Q: The target is a DUF3224 domain-containing protein from Actinomycetota: MGSGTMTTLEWQETTWDGRPAADVAAPKMTVAADTATVAGEIEGEVADRWLMTYAADGTARFVGLSTVTGTVAGRTGTFVLRHTGRYDAEGLHTDFTVVAGSGTGELAGIGGDGGLAHTGIEGEPTRYTFDPRFT

The starting nanobody, numbered sequentially along its chain: EVQLVESGGGLVQAGGSLRLSCAASGFTFIINIMYWYRQAPGKEREWVAAIRRGGYAAYADSVKGRFTISRDNSKNTVYLQMNSLKPEDTAVYYCNVHVPRAILVYDKYWGQGTQVTVSS

A model of the two together, with the target as the first chain:
């Protein structure tokens, strides 16, 4: 099991009816898009899309997909992650799996599992774990 | 209305200790991160420490090992225990809380500050 960090470059989040998410009080439903650089076990870039539901207390649950472009264990290509996550008093957390059949290039056949965590403290990096499997 | 009131500042000799407190009121959000910042005369405000409701804490390198942030959620109060104080720690110390409106967007509330002066 490897690990690393992600650095978000751009984040946009809007309600399903098109308003900026920050302008609408919870409870709310949102969609978000972001890009990030990723380092460590994975070296490359990520593009993400998220669907989120916020409860009235400001906690959230969400699902997402990531496209990863980069290198894992010396193999270069692309793959897709599927996330399930939550945002609560312990910060932001996801569990993810590699979408079967999504690997390209030298990452053809990649599988695996992992997770993301962020503490909620401004300036700290997003950290991930990843246990890749190759067939 | 969110209000933050700092206390516990004062004059102390180098090597001494102070404990700052910040009483927060006017919010019930379950996600909030409480911060201490400081600003020395003629300098920019700088981050000192942060603690989230669940207790995870982080510190600026300049204060690690000397300062401890803690919180009492039942009193909605955050503390900064400052040990081994140096003249360089002289500043106005501000309590600050971040309350998220969305991912990566926060309402930020500031206290009025409390003066800490460390004499050599």
């Amino acid at each position: 099991m490897g690990s690393g960090t992600m650095t978000t470059l751009e984040w946009q989040e809007t309600t399903w009816d098109g308003r900026p998410a920050a302008d609408v009080a919870a409870p709310k439903m949102t969609v978000a898009a972001d890009t990030a650089t990723v380092a460590g076990e994975i070296e490359g870039e990520v593009a993400d899309r998220w669907l989120m539901t916020y409860a009235a207390d400001g906690t959230a649950r969400f699902v997402g997909l990531s496209t990863v472009t980069g290198t894992v264990a010396g193999r270069t290509g692309t793959f897709v992650l599927r996330h399930t996550g939550r945002y609560d008093a312990e910060g932001l957390h996801t569990d993810f799996t590699v979408v079967a059949g999504s690997g390209t290039g030298e990452l053809a056949g990649i599988g695996g599992d992992g997770g993301l965590a962020h503490t909620g403290i401004e300036g700290e990096p997003t950290r991930y774990t990843f246990d890749p499997r190759f067939t | 209305e969110v209000q933050l009131v700092e206390s516990g500042g004062g004059l102390v000799q180098a090597g001494g200790s102070l404990r700052l407190s910040c009483a927060a009121s006017g919010f019930t959000f379950i996600i909030n991160i409480m911060y201490w910042y400081r600003q020395a005369p003629g300098k920019e405000r700088e981050w000192v420490a942060a603690i989230r409701r669940g207790g995870y804490a982080a510190y600026a390198d300049s204060v690690k090992g000397r300062f401890t942030i803690s919180r009492d959620n039942s009193k909605n109060t955050v503390y900064l225990q400052m040990n081994s104080l140096k003249p360089e720690d002289t500043a106005v110390y501000y309590c600050n809380v971040h309350v998220p409106r969305a991912i990566l967007v926060y309402d930020k509330y500031w206290g009025q500050g409390t003066q800490v002066t460390v004499s050599s």

Where do they meet?

A: Largely on target strands and loops. Binder CDR1 touches target D57, T59 and Y87, CDR2 meets E90 and T119 to E124, and CDR3 reaches W11, M52, Y54 and helical A21 and A22. All structures and binding changes here are computed, not measured.

Q: State whether P100I+L104R, in the binder's CDR3, is favourable or unfavourable for binding.

A: Strongly unfavourable, as predicted. P100 packs on target Y87 and L104 on target W11, but the variant has no reliable pose. Losing proline's rigidity could unsettle the loop, though neither mutation is isolated.

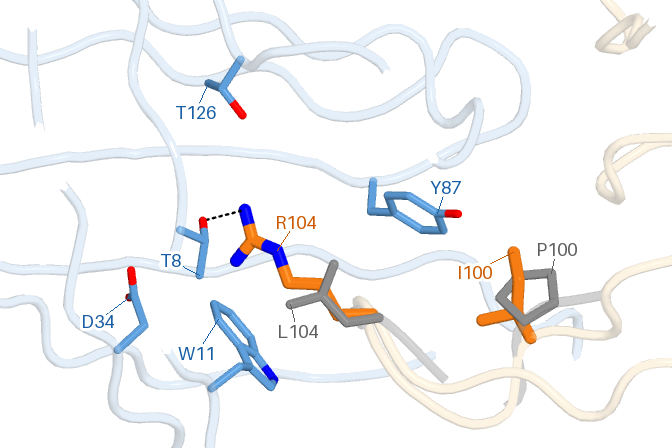
P100I+L104R near target W11 and Y87, with old side chains gray, new ones orange and target residues blue. Here and below, any dashes link polar atoms that lie close in one sampled model; the description keeps to bonds found in a majority of the models.

Q: What happens to binding in the Y56R+L104F variant?

A: It likely falls sharply. In CDR2, Y56 lies against target T119, I121 and E124, hydrogen-bonding to the last. Arginine removes that ring while phenylalanine adds bulk by target W11, but no dependable pose shows which matters.

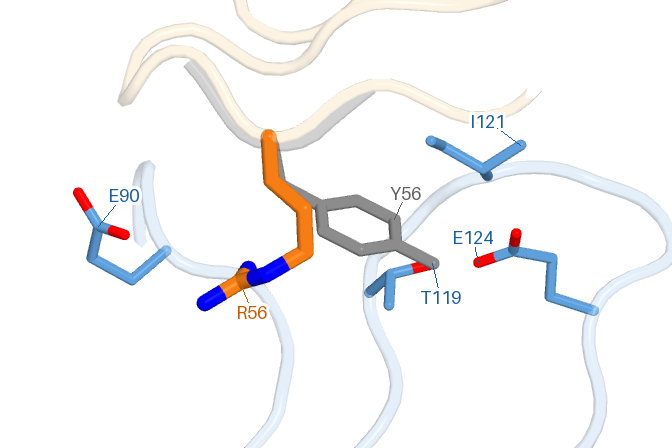
Y56R, overlaid on the earlier pose, near target T119, I121 and E124.

Q: Characterise the binding outcome of I30N.

A: Essentially unchanged predicted binding, so the starting design remains the incumbent. CDR1's I30 packs on target D57 and T59, whereas asparagine only grazes D57. New contacts, from binder I33 to target I121 and binder Y106 to target G120, may compensate.

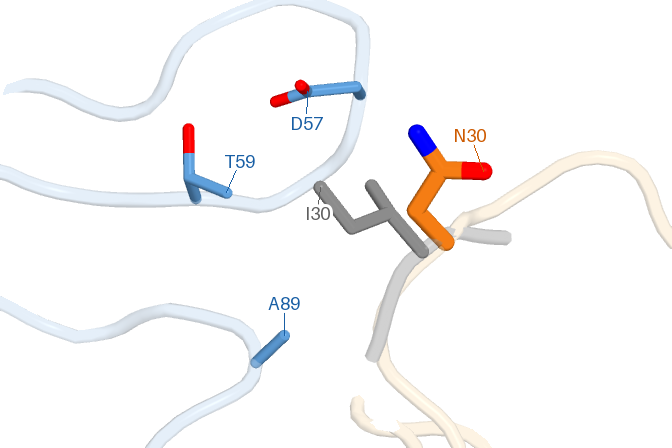
I30N near target D57 and T59.

Q: Is R52S+G54D favourable or unfavourable?

A: Very unfavourable in the model, with no convincing pose. CDR2 gives up R52's salt bridge to target E90 and gains an acid where G54 skims target A89 and E90. Charge repulsion is plausible but unproven.

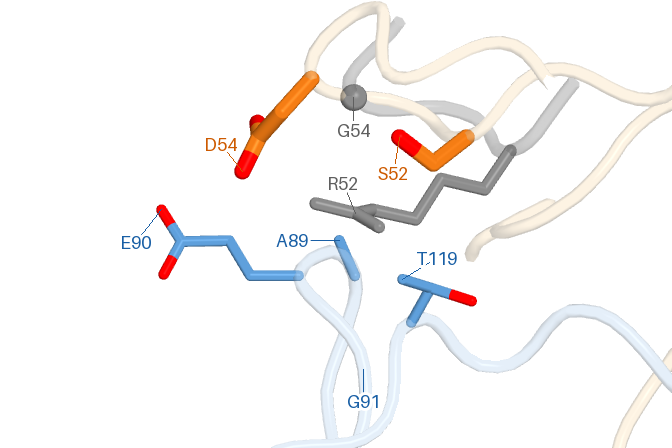
R52S+G54D near target A89 and E90.

Q: What happens to binding with R52E+K108Y?

A: It likely drops steeply. Both binder residues form salt bridges, R52 with target E90 and CDR3's K108 with target E122. The variant removes both and may repel E90, though its placement is too uncertain to tell.

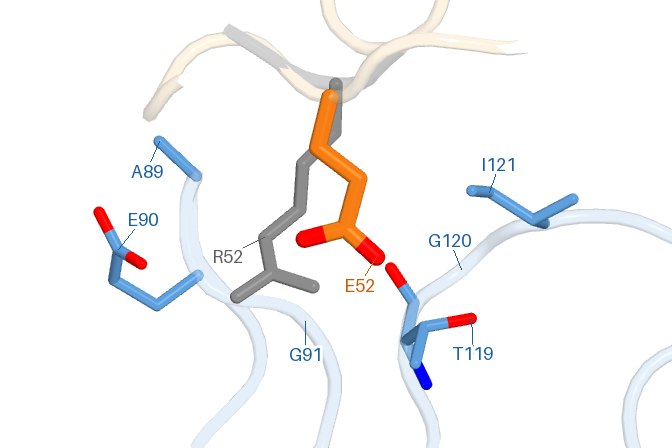
R52E, overlaid on the earlier pose, near target E90 and T119.

Q: Characterise the outcome of N32D+Y106K.

A: Improved predicted binding, making this candidate the incumbent. CDR1 position 32 has no stable target contact before or after. In CDR3, Y106 only brushes target Y87 and G120, whereas lysine hydrogen-bonds to G120's backbone. Binder F29 also settles onto target D57 and G58, and binder I31 trades target T59 for G58. Neither mutation can take sole credit.

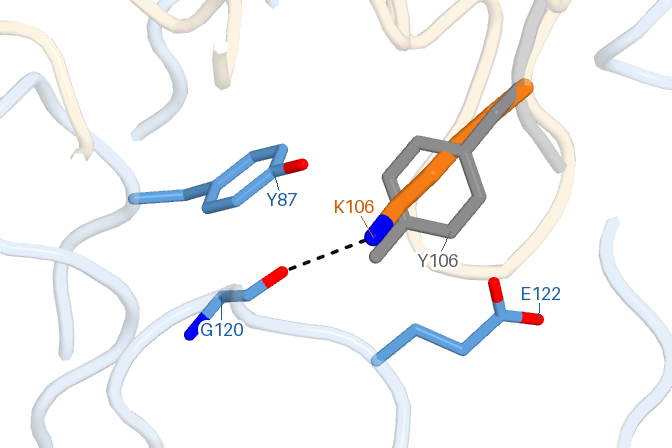
Y106K near target Y87, G120 and E122.

Q: State whether Y56F helps or hurts binding.

A: It is predicted to hurt. Phenylalanine still packs on target T119 and I121 but loses the contact and hydrogen bond with E124. Only a hydroxyl is removed, which suggests that this bond matters.

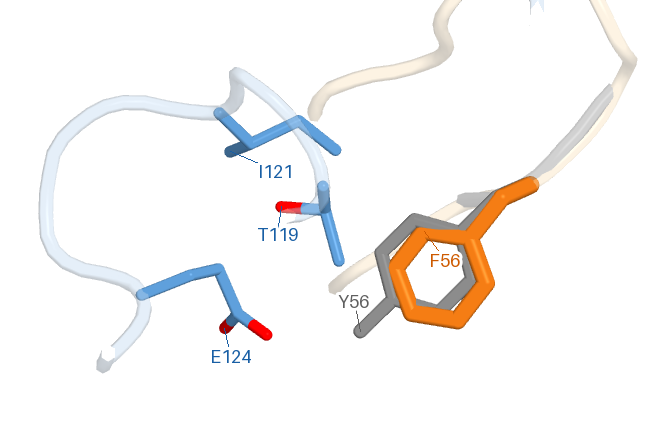
Y56F near target T119, I121 and E124.

Q: What happens in the I30N+L104I variant?

A: Binding likely goes down. I104 still packs on target W11. N30 hydrogen-bonds to the backbone of target D57 but loses isoleucine's packing on D57 and T59. Binder F29 leaves target D57 and G58, and I31 leaves G58. New hydrogen bonds, from binder D32 to target Y87 and binder R52 to target D88, apparently do not compensate.

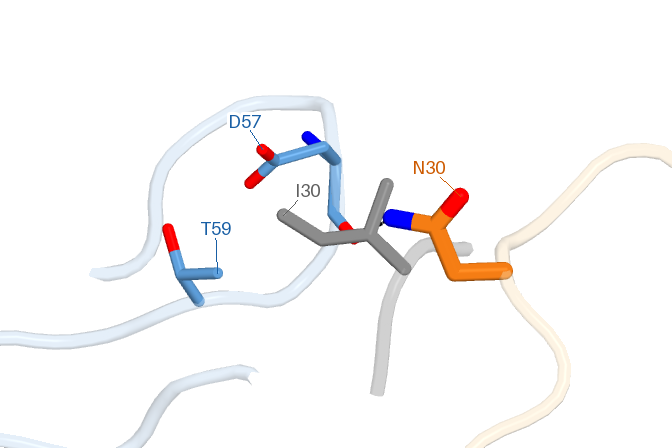
I30N near target D57 and T59.

Q: Characterise the effect of Y35E+Y56F.

A: Severely impaired binding is predicted. CDR1's Y35 hydrogen-bonds to the backbone of target E122, while glutamate makes no lasting contact, and binder H98 loses E122 too. F56 keeps its packing without the bond to target E124. Since Y56F alone costs less, Y35E probably adds damage, perhaps by bringing like charges together.

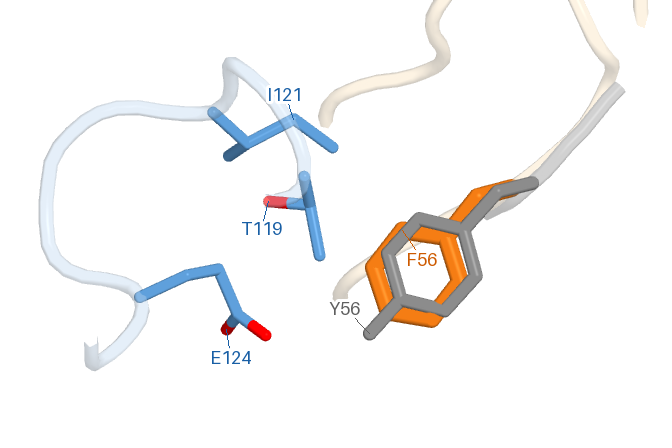
Y56F near target T119, I121 and E124.

Q: Is F29Q favourable or unfavourable?

A: Unfavourable, by prediction. The CDR1 phenylalanine rests on target D57 and G58, which glutamine merely skims. Binder I30 also loses target T59, and binder I31 loses target G58 and Y87. Despite new hydrogen bonds elsewhere, the ring seems needed to seat this loop.

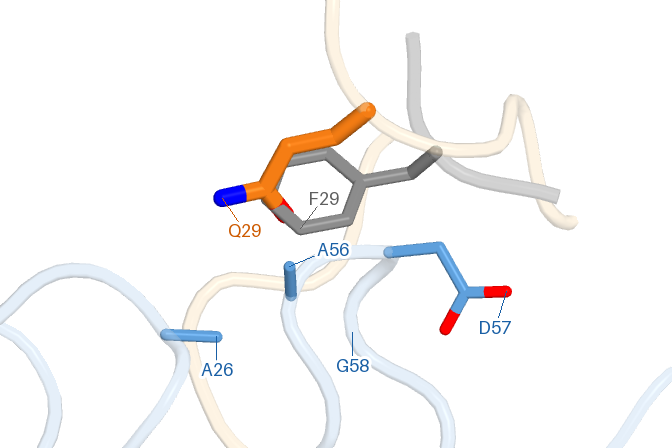
F29Q near target D57 and G58.

Q: What happens with I30N alone on this incumbent?

A: Binding likely goes down. Packing on target D57 and T59 and a backbone hydrogen bond to D57 dwindle to a glancing touch, and binder F29 and I31 lose target G58. The mutation looks neutral on the starting design, perhaps because those G58 contacts are not there to lose.

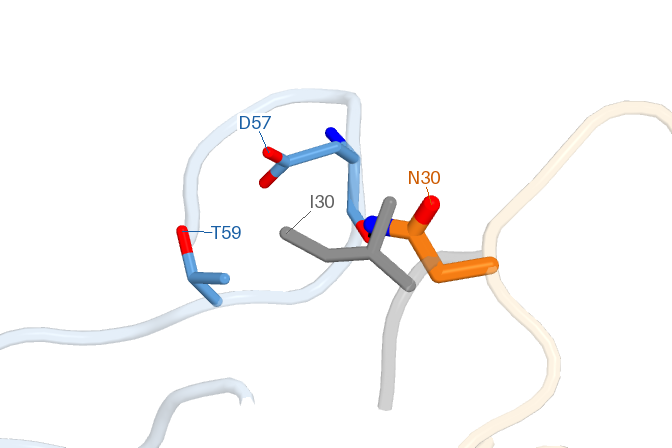
I30N near target D57 and T59.

Q: Characterise the outcome of I33M+Y35F.

A: Greatly impaired predicted binding, with no trustworthy pose. In CDR1, I33 packs on target G120 and I121, and phenylalanine lacks the hydroxyl Y35 offers to target E122's backbone. Either the flexible methionine or the missing bond could be responsible.

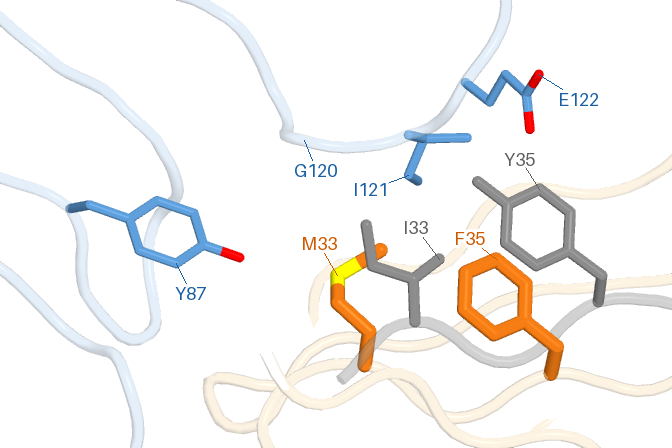
I33M+Y35F near target G120, I121 and E122.

Q: State whether F29L+R52S is favourable or unfavourable.

A: Predicted to be unfavourable. Leucine keeps target D57 but loses G58. Serine gives up arginine's salt bridge to target E90 and hydrogen bonds to the A89 and E90 backbone, hardly reaching T119. Binder I31 also loses target G58, Y87 and D88, so both loops may contribute.

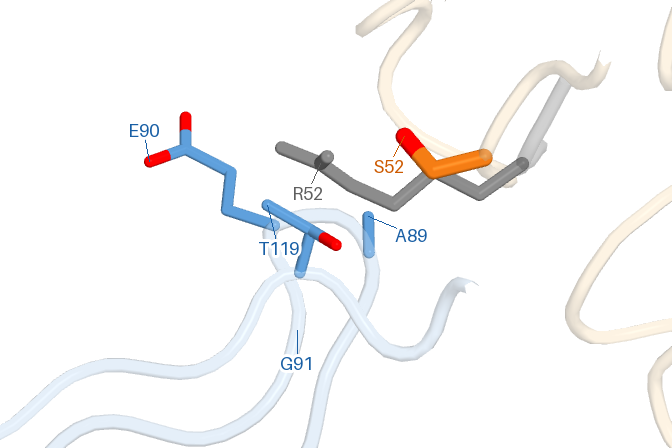
R52S near target A89, E90 and T119.

Q: What happens to binding with F29S+L104S?

A: It likely falls. S104 keeps its contact with target W11 and adds a hydrogen bond to it, but S29 lets go of target D57 and G58. Binder I30 and I31 lose the same contacts as with F29Q, pointing towards the missing ring.

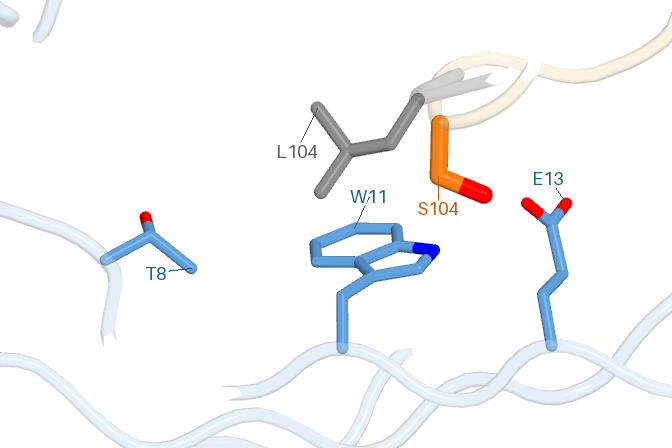
L104S near target T8, W11 and E13.

Q: Characterise the binding outcome of R52N.

A: Improved predicted binding, and a new incumbent. Asparagine abandons target A89 and E90 and hydrogen-bonds to the backbone of target T119, while binder R53 now packs on A89. The salt bridge is therefore dispensable. The amide seems to make a bond that serine is too short for, without glutamate's negative charge.

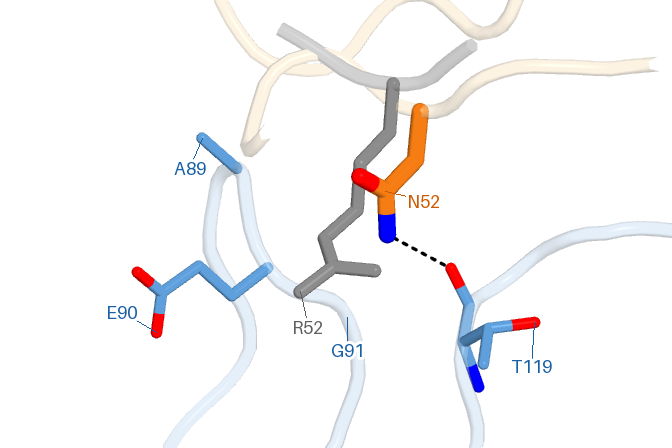
R52N near target A89, E90 and T119.

Q: Is A102T+L104R favourable or unfavourable?

A: Favourable in the model, so it becomes the incumbent. In CDR3, threonine extends alanine's contact with target A21 to E13 and A22. Arginine preserves packing on target W11 and adds a hydrogen bond to T8, although binder I103 loses its backbone bond to target E13. The gain belongs to the pair, but it suggests that the earlier P100I+L104R result owes more to losing proline.

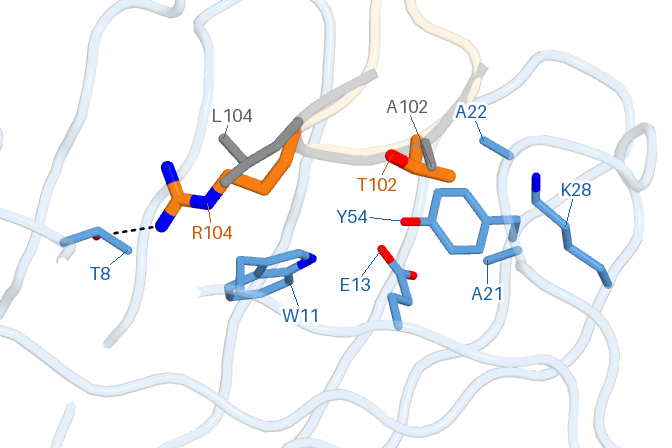
A102T+L104R near target T8, W11, E13, A21 and A22.

Q: Which design is best overall?

A: The one carrying N32D+R52N+A102T+L104R+Y106K, predicted to bind far better than the start: EVQLVESGGGLVQAGGSLRLSCAASGFTFIIDIMYWYRQAPGKEREWVAAINRGGYAAYADSVKGRFTISRDNSKNTVYLQMNSLKPEDTAVYYCNVHVPRTIRVKDKYWGQGTQVTVSS

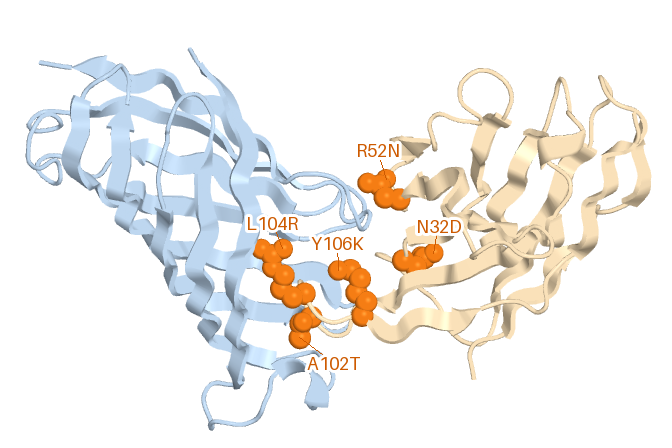
The final complex, with target pale blue, binder pale orange and mutated side chains as orange spheres.

Q: What does this target want from a binder?

A: The predictions favour nonpolar CDR1 side chains, F29, I30 and I31, facing target D57 to T59 and Y87, although F29's own contact is not retained in the final model. They favour tyrosines at binder 35 and 56, bonding to target E122 and E124, and asparagine at 52 for target T119's backbone.

In CDR3, the best model keeps P100 on target Y87, I103 against target M52, F62, Y87 and L92, and K108 paired with target E122, though none is tested alone. Threonine at binder 102 with arginine at 104 is favoured, as is aspartate at 32 with lysine at 106.

The predictions argue against shrinking F29, making position 30 polar or removing Y56's hydroxyl. Less certainly, they disfavour replacing P100 or Y35, and placing acids near target E90 or E122.